Biochemist: Which surface of this bacterial DUF4160 domain-containing protein does the nanobody cover? These are the starting sequences, each numbered sequentially.

Target: MPTLRIDGYKFRFYSSDQLEPQHVHVLRDKNVAKIWLRPVSVQYNRGYRSEELNAILRLTRENQAVLLEAWYGYFSK

Nanobody: QVQLVESGGGLVQAGGSLRLSCAASGYKISKSSMGWYRQAPGKERELVAGIFGYIPEPYYADSVKGRFTISRDNAKNTVYLQMNSLKPEDTAVYYCAANFSEDDIKTYWGQGTQVTVSS

The predicted pose of the binder on its target:
Amino acid sequence: MPTLRIDGYKFRFYSSDQLEPQHVHVLRDKNVAKIWLRPVSVQYNRGYRSEELNAILRLTRENQAVLLEAWYGYFSK
Amino acid sequence: QVQLVESGGGLVQAGGSLRLSCAASGYKISKSSMGWYRQAPGKERELVAGIFGYIPEPYYADSVKGRFTISRDNAKNTVYLQMNSLKPEDTAVYYCAANFSEDDIKTYWGQGTQVTVSS
Repeated sequence: MPTLRIDGYKFRFYSSDQLEPQHVHVLRDKNVAKIWLRPVSVQYNRGYRSEELNAILRLTRENQAVLLEAWYGYFSK
Repeated sequence: QVQLVESGGGLVQAGGSLRLSCAASGYKISKSSMGWYRQAPGKERELVAGIFGYIPEPYYADSVKGRFTISRDNAKNTVYLQMNSLKPEDTAVYYCAANFSEDDIKTYWGQGTQVTVSS
């Protein structure tokens, strides 16, 4: 499963995600958020404080092109 | 040193067209993810079109699909955004971005170019 590292976070895609709209899991330490990519918004958050989650959303928006390429490259065969 | 320079913004009437250019230096764009983003006052920056290094089909946000076209000229190391049928809602600063990968993803941004669509 591909993982991109951005600004100290792991942006990870799982093989079971193929039937859902484009999204990514953002992991650091024991925290995880599931973030939609079209448009960027939070599906769920486990452990991140609101301020850090907002920073993750900004980071995801700013890197949306490369994240979408990773999604399409992983699931498009 | 990587630099991205946008140009082609301006004032245009609704229904008009503009072509934005993003000239890159210090890096060859042929295999990178690149995108045009926009930010209207008081709104979050959003991806409007993406062109990929390893996937032939570009990405478009639903709000611009059918009206905007992203393209790349590798010989000129430049990415374009052709914007047709412009609407007042398209008014924003448009930014070009490129992603470079080594151990961590790095994103480089241009300075932005203003697009204003009057009714």

Structural biologist: Mostly the target's helical stretch from Arg61 to Tyr72, plus the strand from Leu4 to Ile6 and Arg38 in a loop. Every structure and effect on binding here is computed, not measured.

Biochemist: What happens with the nanobody mutations Ser33→Gly and Tyr59→Ser?

Structural biologist: Ser33 in CDR1 touches the target's Val66 and hydrogen-bonds to its Glu69, while Tyr59 in CDR2 rests against its Arg38 and Leu68. Predicted binding is much weaker, with no reliable docking arrangement. Trimming both side chains probably sacrifices those contacts, though either could be responsible.

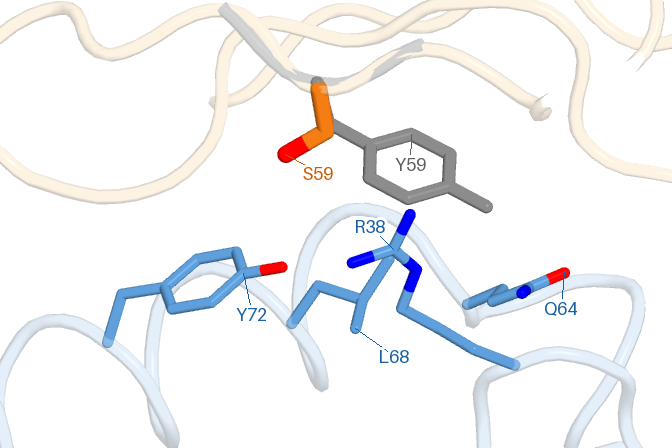
Tyr59→Ser is overlaid on the earlier pose near Arg38 and Leu68, with the old side chain gray, the new one orange and target residues blue. Here and below, any dashes link polar atoms that lie close in one sampled model; the text counts only contacts that most of the models share.

Biochemist: And Gly53→Val with Asp104→Ile?

Structural biologist: The backbone of Gly53 in CDR2 hydrogen-bonds to the target's Glu69, and Asp104 in CDR3 forms a salt bridge with its Arg5. This pair makes predicted binding far weaker. No dependable pose emerges, so the cause is unclear.

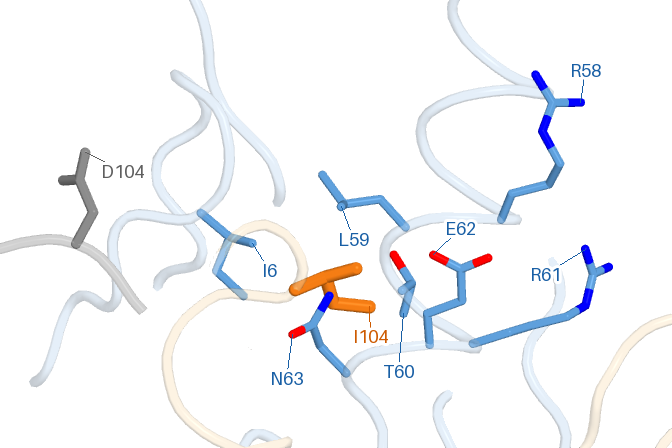
Asp104→Ile is overlaid on the earlier pose, with target residues including Ile6, Glu62 and Asn63.

Biochemist: What about Tyr59→Pro alone?

Structural biologist: That replaces the ring lying against the target's Arg38 and Leu68. Predicted binding is much weaker, and the nanobody's placement is uncertain. Proline may distort the backbone, but losing the ring could explain both variants at this position.

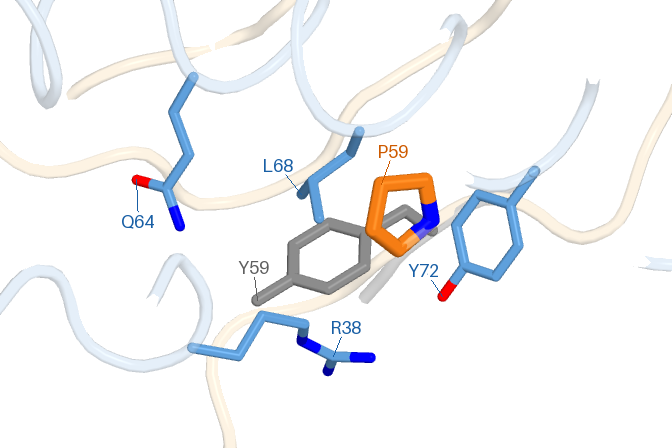
Tyr59→Pro is shown with the target's Arg38 and Leu68.

Biochemist: How does Phe52→Tyr fare?

Structural biologist: Phe52 in CDR2 lies against the target's Glu69 and Tyr72. With tyrosine, predicted binding is weaker. The ring keeps Glu69 but loses Tyr72, perhaps shifting to accommodate its hydroxyl.

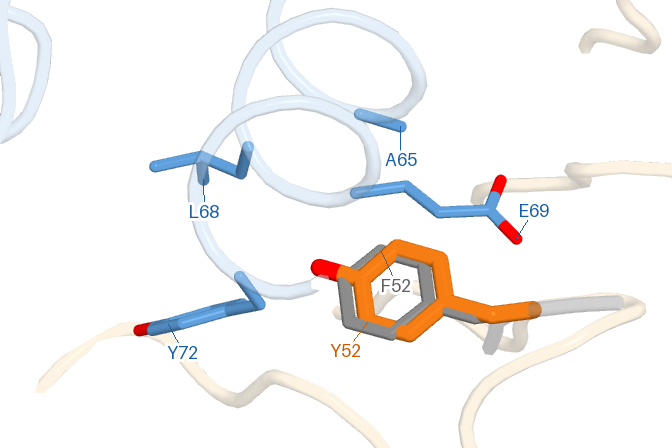
Phe52→Tyr is shown with the target's Glu69 and Tyr72.

Biochemist: Suppose Phe52→Tyr comes with Asp103→Thr?

Structural biologist: Besides altering that ring, this replaces a CDR3 aspartate that just grazes the target's Arg5. Predicted binding is weaker than for the starting design, which remains the current lead. There is no trustworthy pose, and the tyrosine alone might account for the decline.

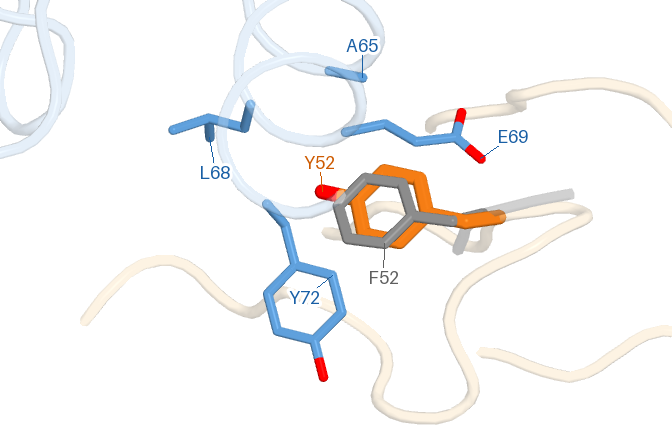
Phe52→Tyr is shown with the target's Ala65, Leu68, Glu69 and Tyr72.

Biochemist: What do Tyr54→Arg and Ile105→Val do?

Structural biologist: Tyr54 in CDR2 hydrogen-bonds through its backbone to the target's Glu69. Ile105 in CDR3 contacts the target's Leu4, Ile6 and Val66, and pairs backbone to backbone with Arg5. Predicted binding is stronger, making this the current lead. Both backbone interactions persist, and valine keeps Leu4 and Ile6 while losing Val66. Arginine may complement the acidic Glu69, but neither mutation can be credited separately.

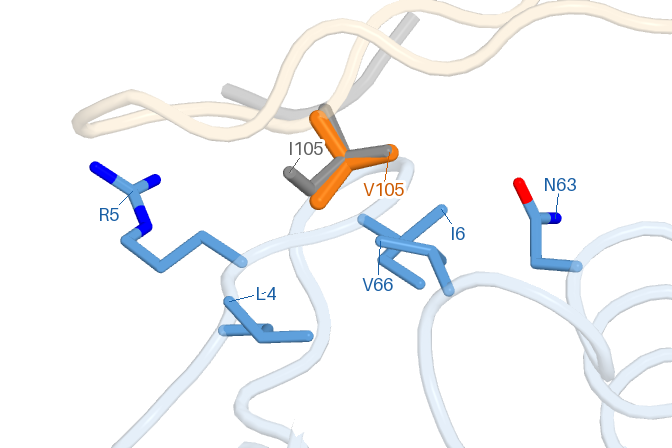
Ile105→Val is shown with the target's Leu4, Arg5, Ile6 and Val66.

Biochemist: And Asp103→Gly on that background?

Structural biologist: Asp103 only brushes the target's Arg5. Removing its side chain gives stronger predicted binding, so glycine joins the current lead. It makes no consistent target contact, leaving the gain unexplained, though extra flexibility might help the loop settle.

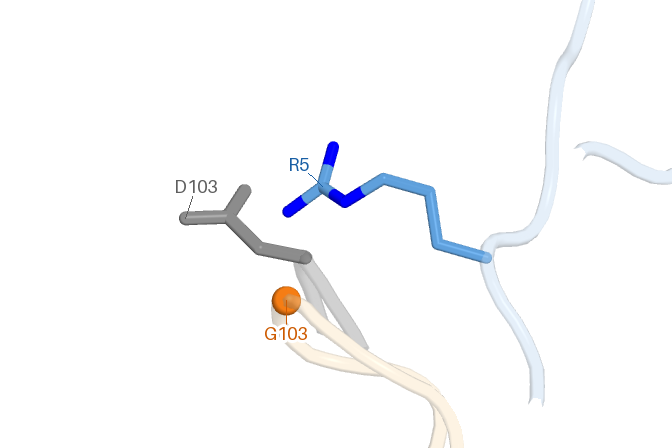
Asp103→Gly is shown with the target's Arg5.

Biochemist: What about Val105→Lys?

Structural biologist: Val105 sits against the target's Leu4 and Ile6, its backbone bonded to Arg5. Predicted binding becomes far weaker, without a credible pose. A positive charge probably suits neither that hydrophobic patch nor the neighboring arginine.

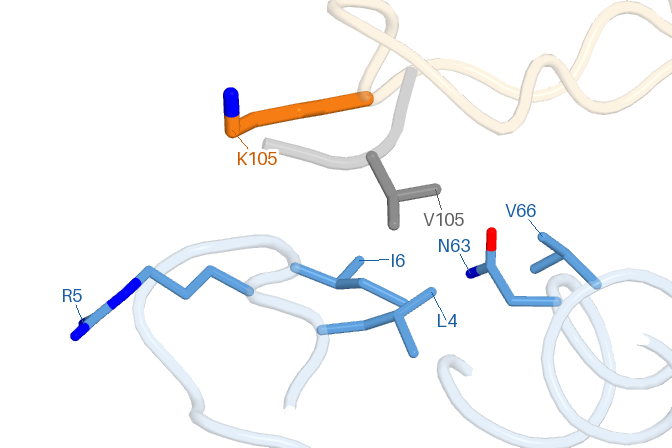
Val105→Lys is shown with the target's Leu4, Arg5 and Ile6.

Biochemist: How about Ser101→Phe with Asp104→Ser?

Structural biologist: Ser101 in CDR3 skims the target's Leu4 and Val66, and Asp104 pairs with its Arg5. The result is weaker predicted binding. Phenylalanine leans on Leu4 and Val66, and serine touches Arg5 without a salt bridge. The nanobody's Glu44 regains a salt bridge to the target's Arg61, present in the starting design. These contacts do not single out a cause.

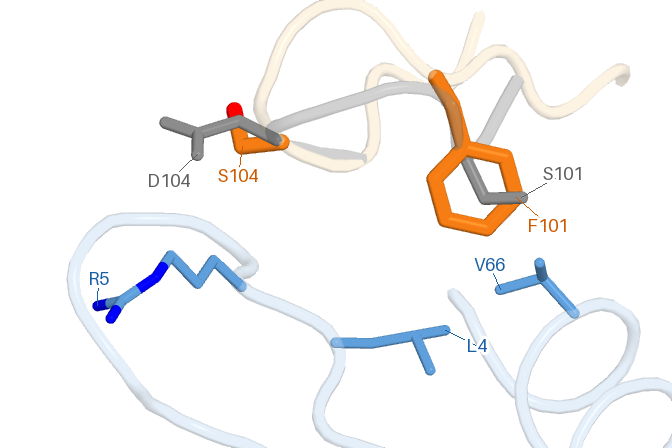
Ser101→Phe and Asp104→Ser are shown with the target's Leu4, Arg5 and Val66.

Biochemist: What does Ser33→Thr do?

Structural biologist: In the current lead, Ser33 hydrogen-bonds to the target's Glu69. Predicted binding is stronger with threonine, which is carried forward. It keeps that bond and also nestles against Ala65 and Glu69, so the added methyl probably fills space beside the helix.

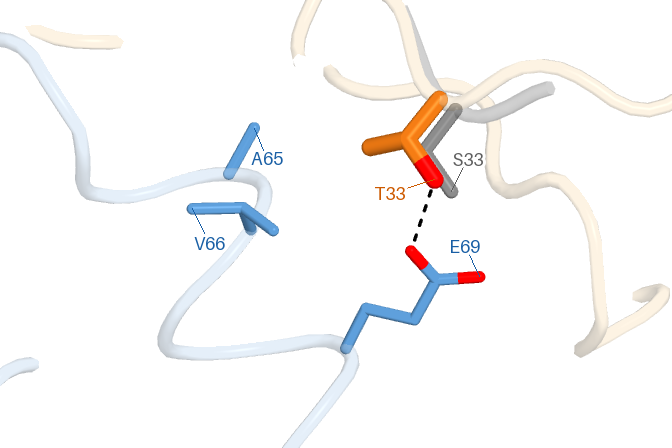
Ser33→Thr is shown with the target's Ala65, Val66 and Glu69.

Biochemist: And Gly53→His with Arg54→Gln?

Structural biologist: Both backbones hydrogen-bond to the target's Glu69, and Arg54 now also lies against it and forms a salt bridge. Predicted binding is about the same, so the current lead stays. The arginine's side-chain contacts disappear while both backbone bonds survive, suggesting the backbone matters more here.

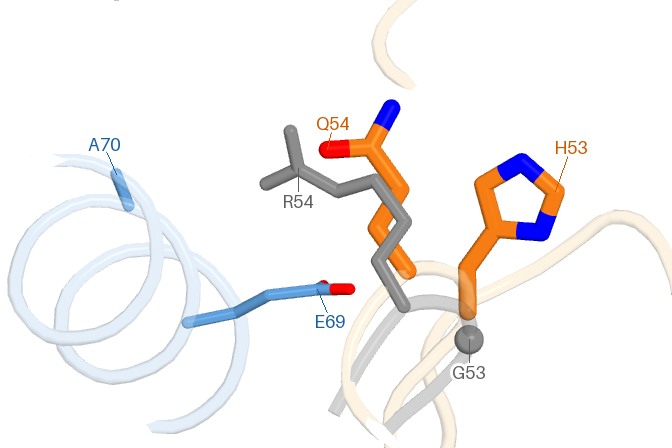
Gly53→His and Arg54→Gln are shown with the target's Glu69 and Ala70.

Biochemist: What follows from Phe52→Trp and Asn99→Leu?

Structural biologist: Phe52 now touches the target's Ala65, Glu69 and Tyr72, and Asn99 in CDR3 meets its Val66. Predicted binding is much weaker. Tryptophan hydrogen-bonds to the Ala65 backbone and contacts Leu68, Glu69 and Tyr72, while leucine touches Asn63, Ala65 and Val66. However, the nanobody's Thr33 stops resting against Glu69, and its Tyr37 loses a hydrogen bond to the Ala65 backbone. The added bulk may displace these neighbors.

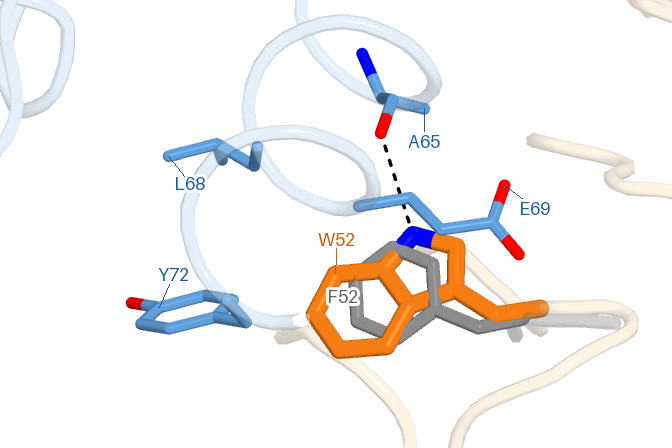
Phe52→Trp is shown with the target's Ala65, Leu68, Glu69 and Tyr72.

Biochemist: What about Asp104→Thr alone?

Structural biologist: That replaces the salt-bridge partner of the target's Arg5. Predicted binding is essentially unchanged, and the current lead keeps aspartate. Threonine hardly reaches Arg5, but the nanobody's Gly103 gains a backbone-to-backbone hydrogen bond with it, and Val105 picks up the target's Val66. These may compensate, so charge loss need not explain the earlier variants at 104.

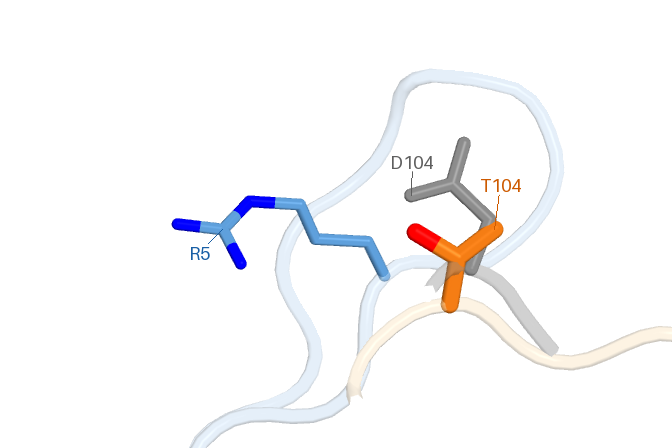
Asp104→Thr is shown with the target's Arg5.

Biochemist: And Ile55→Phe with Val105→Leu?

Structural biologist: Ile55 in CDR2 contacts the target's Glu69 and Tyr72, while Val105 meets its Leu4, Ile6 and the Arg5 backbone. Together these mutations weaken predicted binding. Phenylalanine keeps its partners and adds Gly73. Leucine retains Arg5 and Ile6 but trades Leu4 for Val66. It may fit the strand less well, though the phenylalanine could also be responsible.

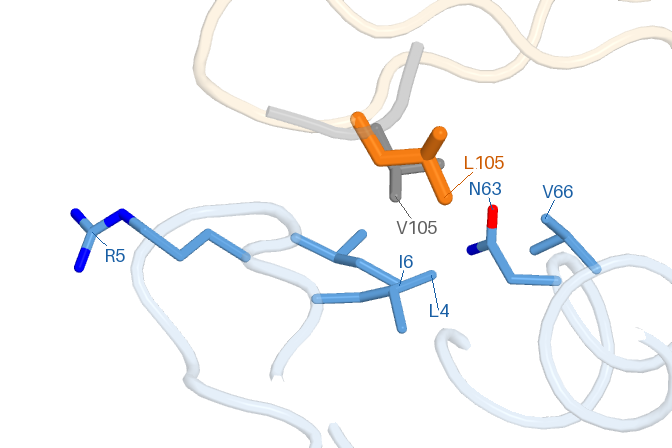
Val105→Leu is shown with the target's Leu4, Arg5, Ile6 and Val66.

Biochemist: What happens with Glu57→Arg and Asn99→Ser?

Structural biologist: Glu57 in CDR2 has no lasting target contact, and Asn99 touches the target's Val66. Predicted binding is stronger, and both mutations enter the current lead. Arginine grazes Tyr72, serine keeps Val66, and the nanobody's Thr33 now reaches Val66 too. A smaller residue at 99 may let the helix sit closer, or the charge reversal may help.

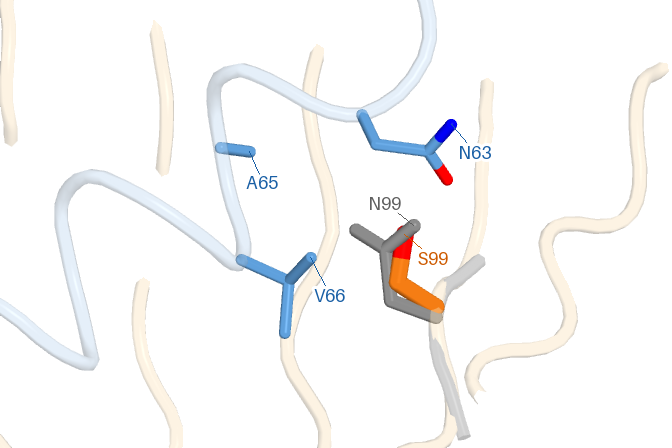
Asn99→Ser is shown with the target's Asn63, Ala65 and Val66.

Biochemist: And Ser101→Arg?

Structural biologist: Ser101 sits at the fringe of the target's Leu4 and Val66. Predicted binding shows no real change, so serine stays. Arginine contacts both more fully, but as with phenylalanine, fuller contact here brings no evident benefit.

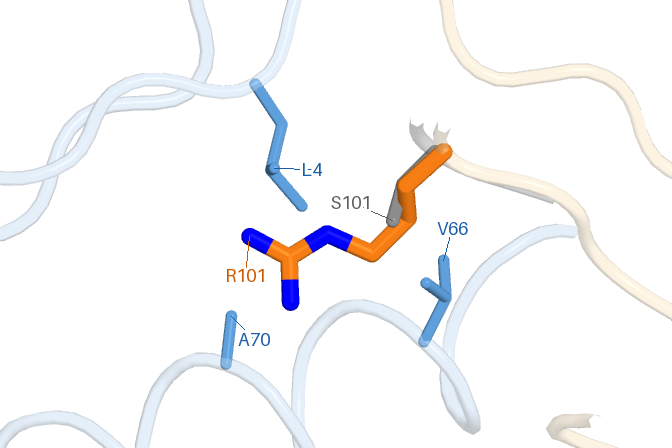
Ser101→Arg is shown with the target's Leu4 and Val66.

Biochemist: Which design comes out best overall?

Structural biologist: The one carrying Ser33→Thr, Tyr54→Arg, Glu57→Arg, Asn99→Ser, Asp103→Gly and Ile105→Val. Its predicted binding is much stronger than the starting design's, and its interface is modelled with confidence.

Final nanobody: QVQLVESGGGLVQAGGSLRLSCAASGYKISKSTMGWYRQAPGKERELVAGIFGRIPRPYYADSVKGRFTISRDNAKNTVYLQMNSLKPEDTAVYYCAASFSEGDVKTYWGQGTQVTVSS

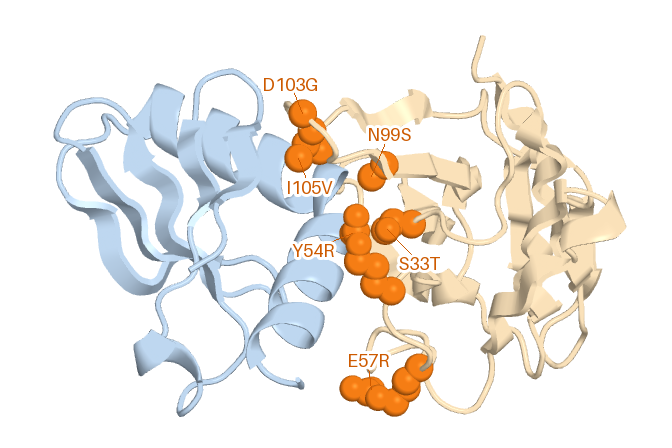
The whole final complex shows the target in pale blue, the nanobody in pale orange and side chains that differ from the start as orange spheres.

Biochemist: So what does this target want from a binder?

Structural biologist: Along the target's helix, the predictions favor threonine at nanobody position 33 and backbone hydrogen bonds from 53 and 54, all engaging Glu69. They favor phenylalanine at 52 against Tyr72, and tyrosine at 59 against Arg38 and Leu68. At the target's strand, they favor a compact hydrophobic residue at 105, covering Leu4 and Ile6 with its backbone bonded to Arg5, and glycine at 103. Serine at 99 and arginine at 57 are supported only as a pair.

The nanobody's framework residues Tyr37, Glu44, Leu47, Asp62 and Trp109, and Thr107 in CDR3, also contribute contacts, but no variant alters them. The salt bridges from 54 and 104 look replaceable. The predictions argue against lysine at 105, removing the ring at 59 and adding a hydroxyl at 52. Less certainly, because the mutations come in pairs, they also disfavor extra bulk at 52, 55 and 99.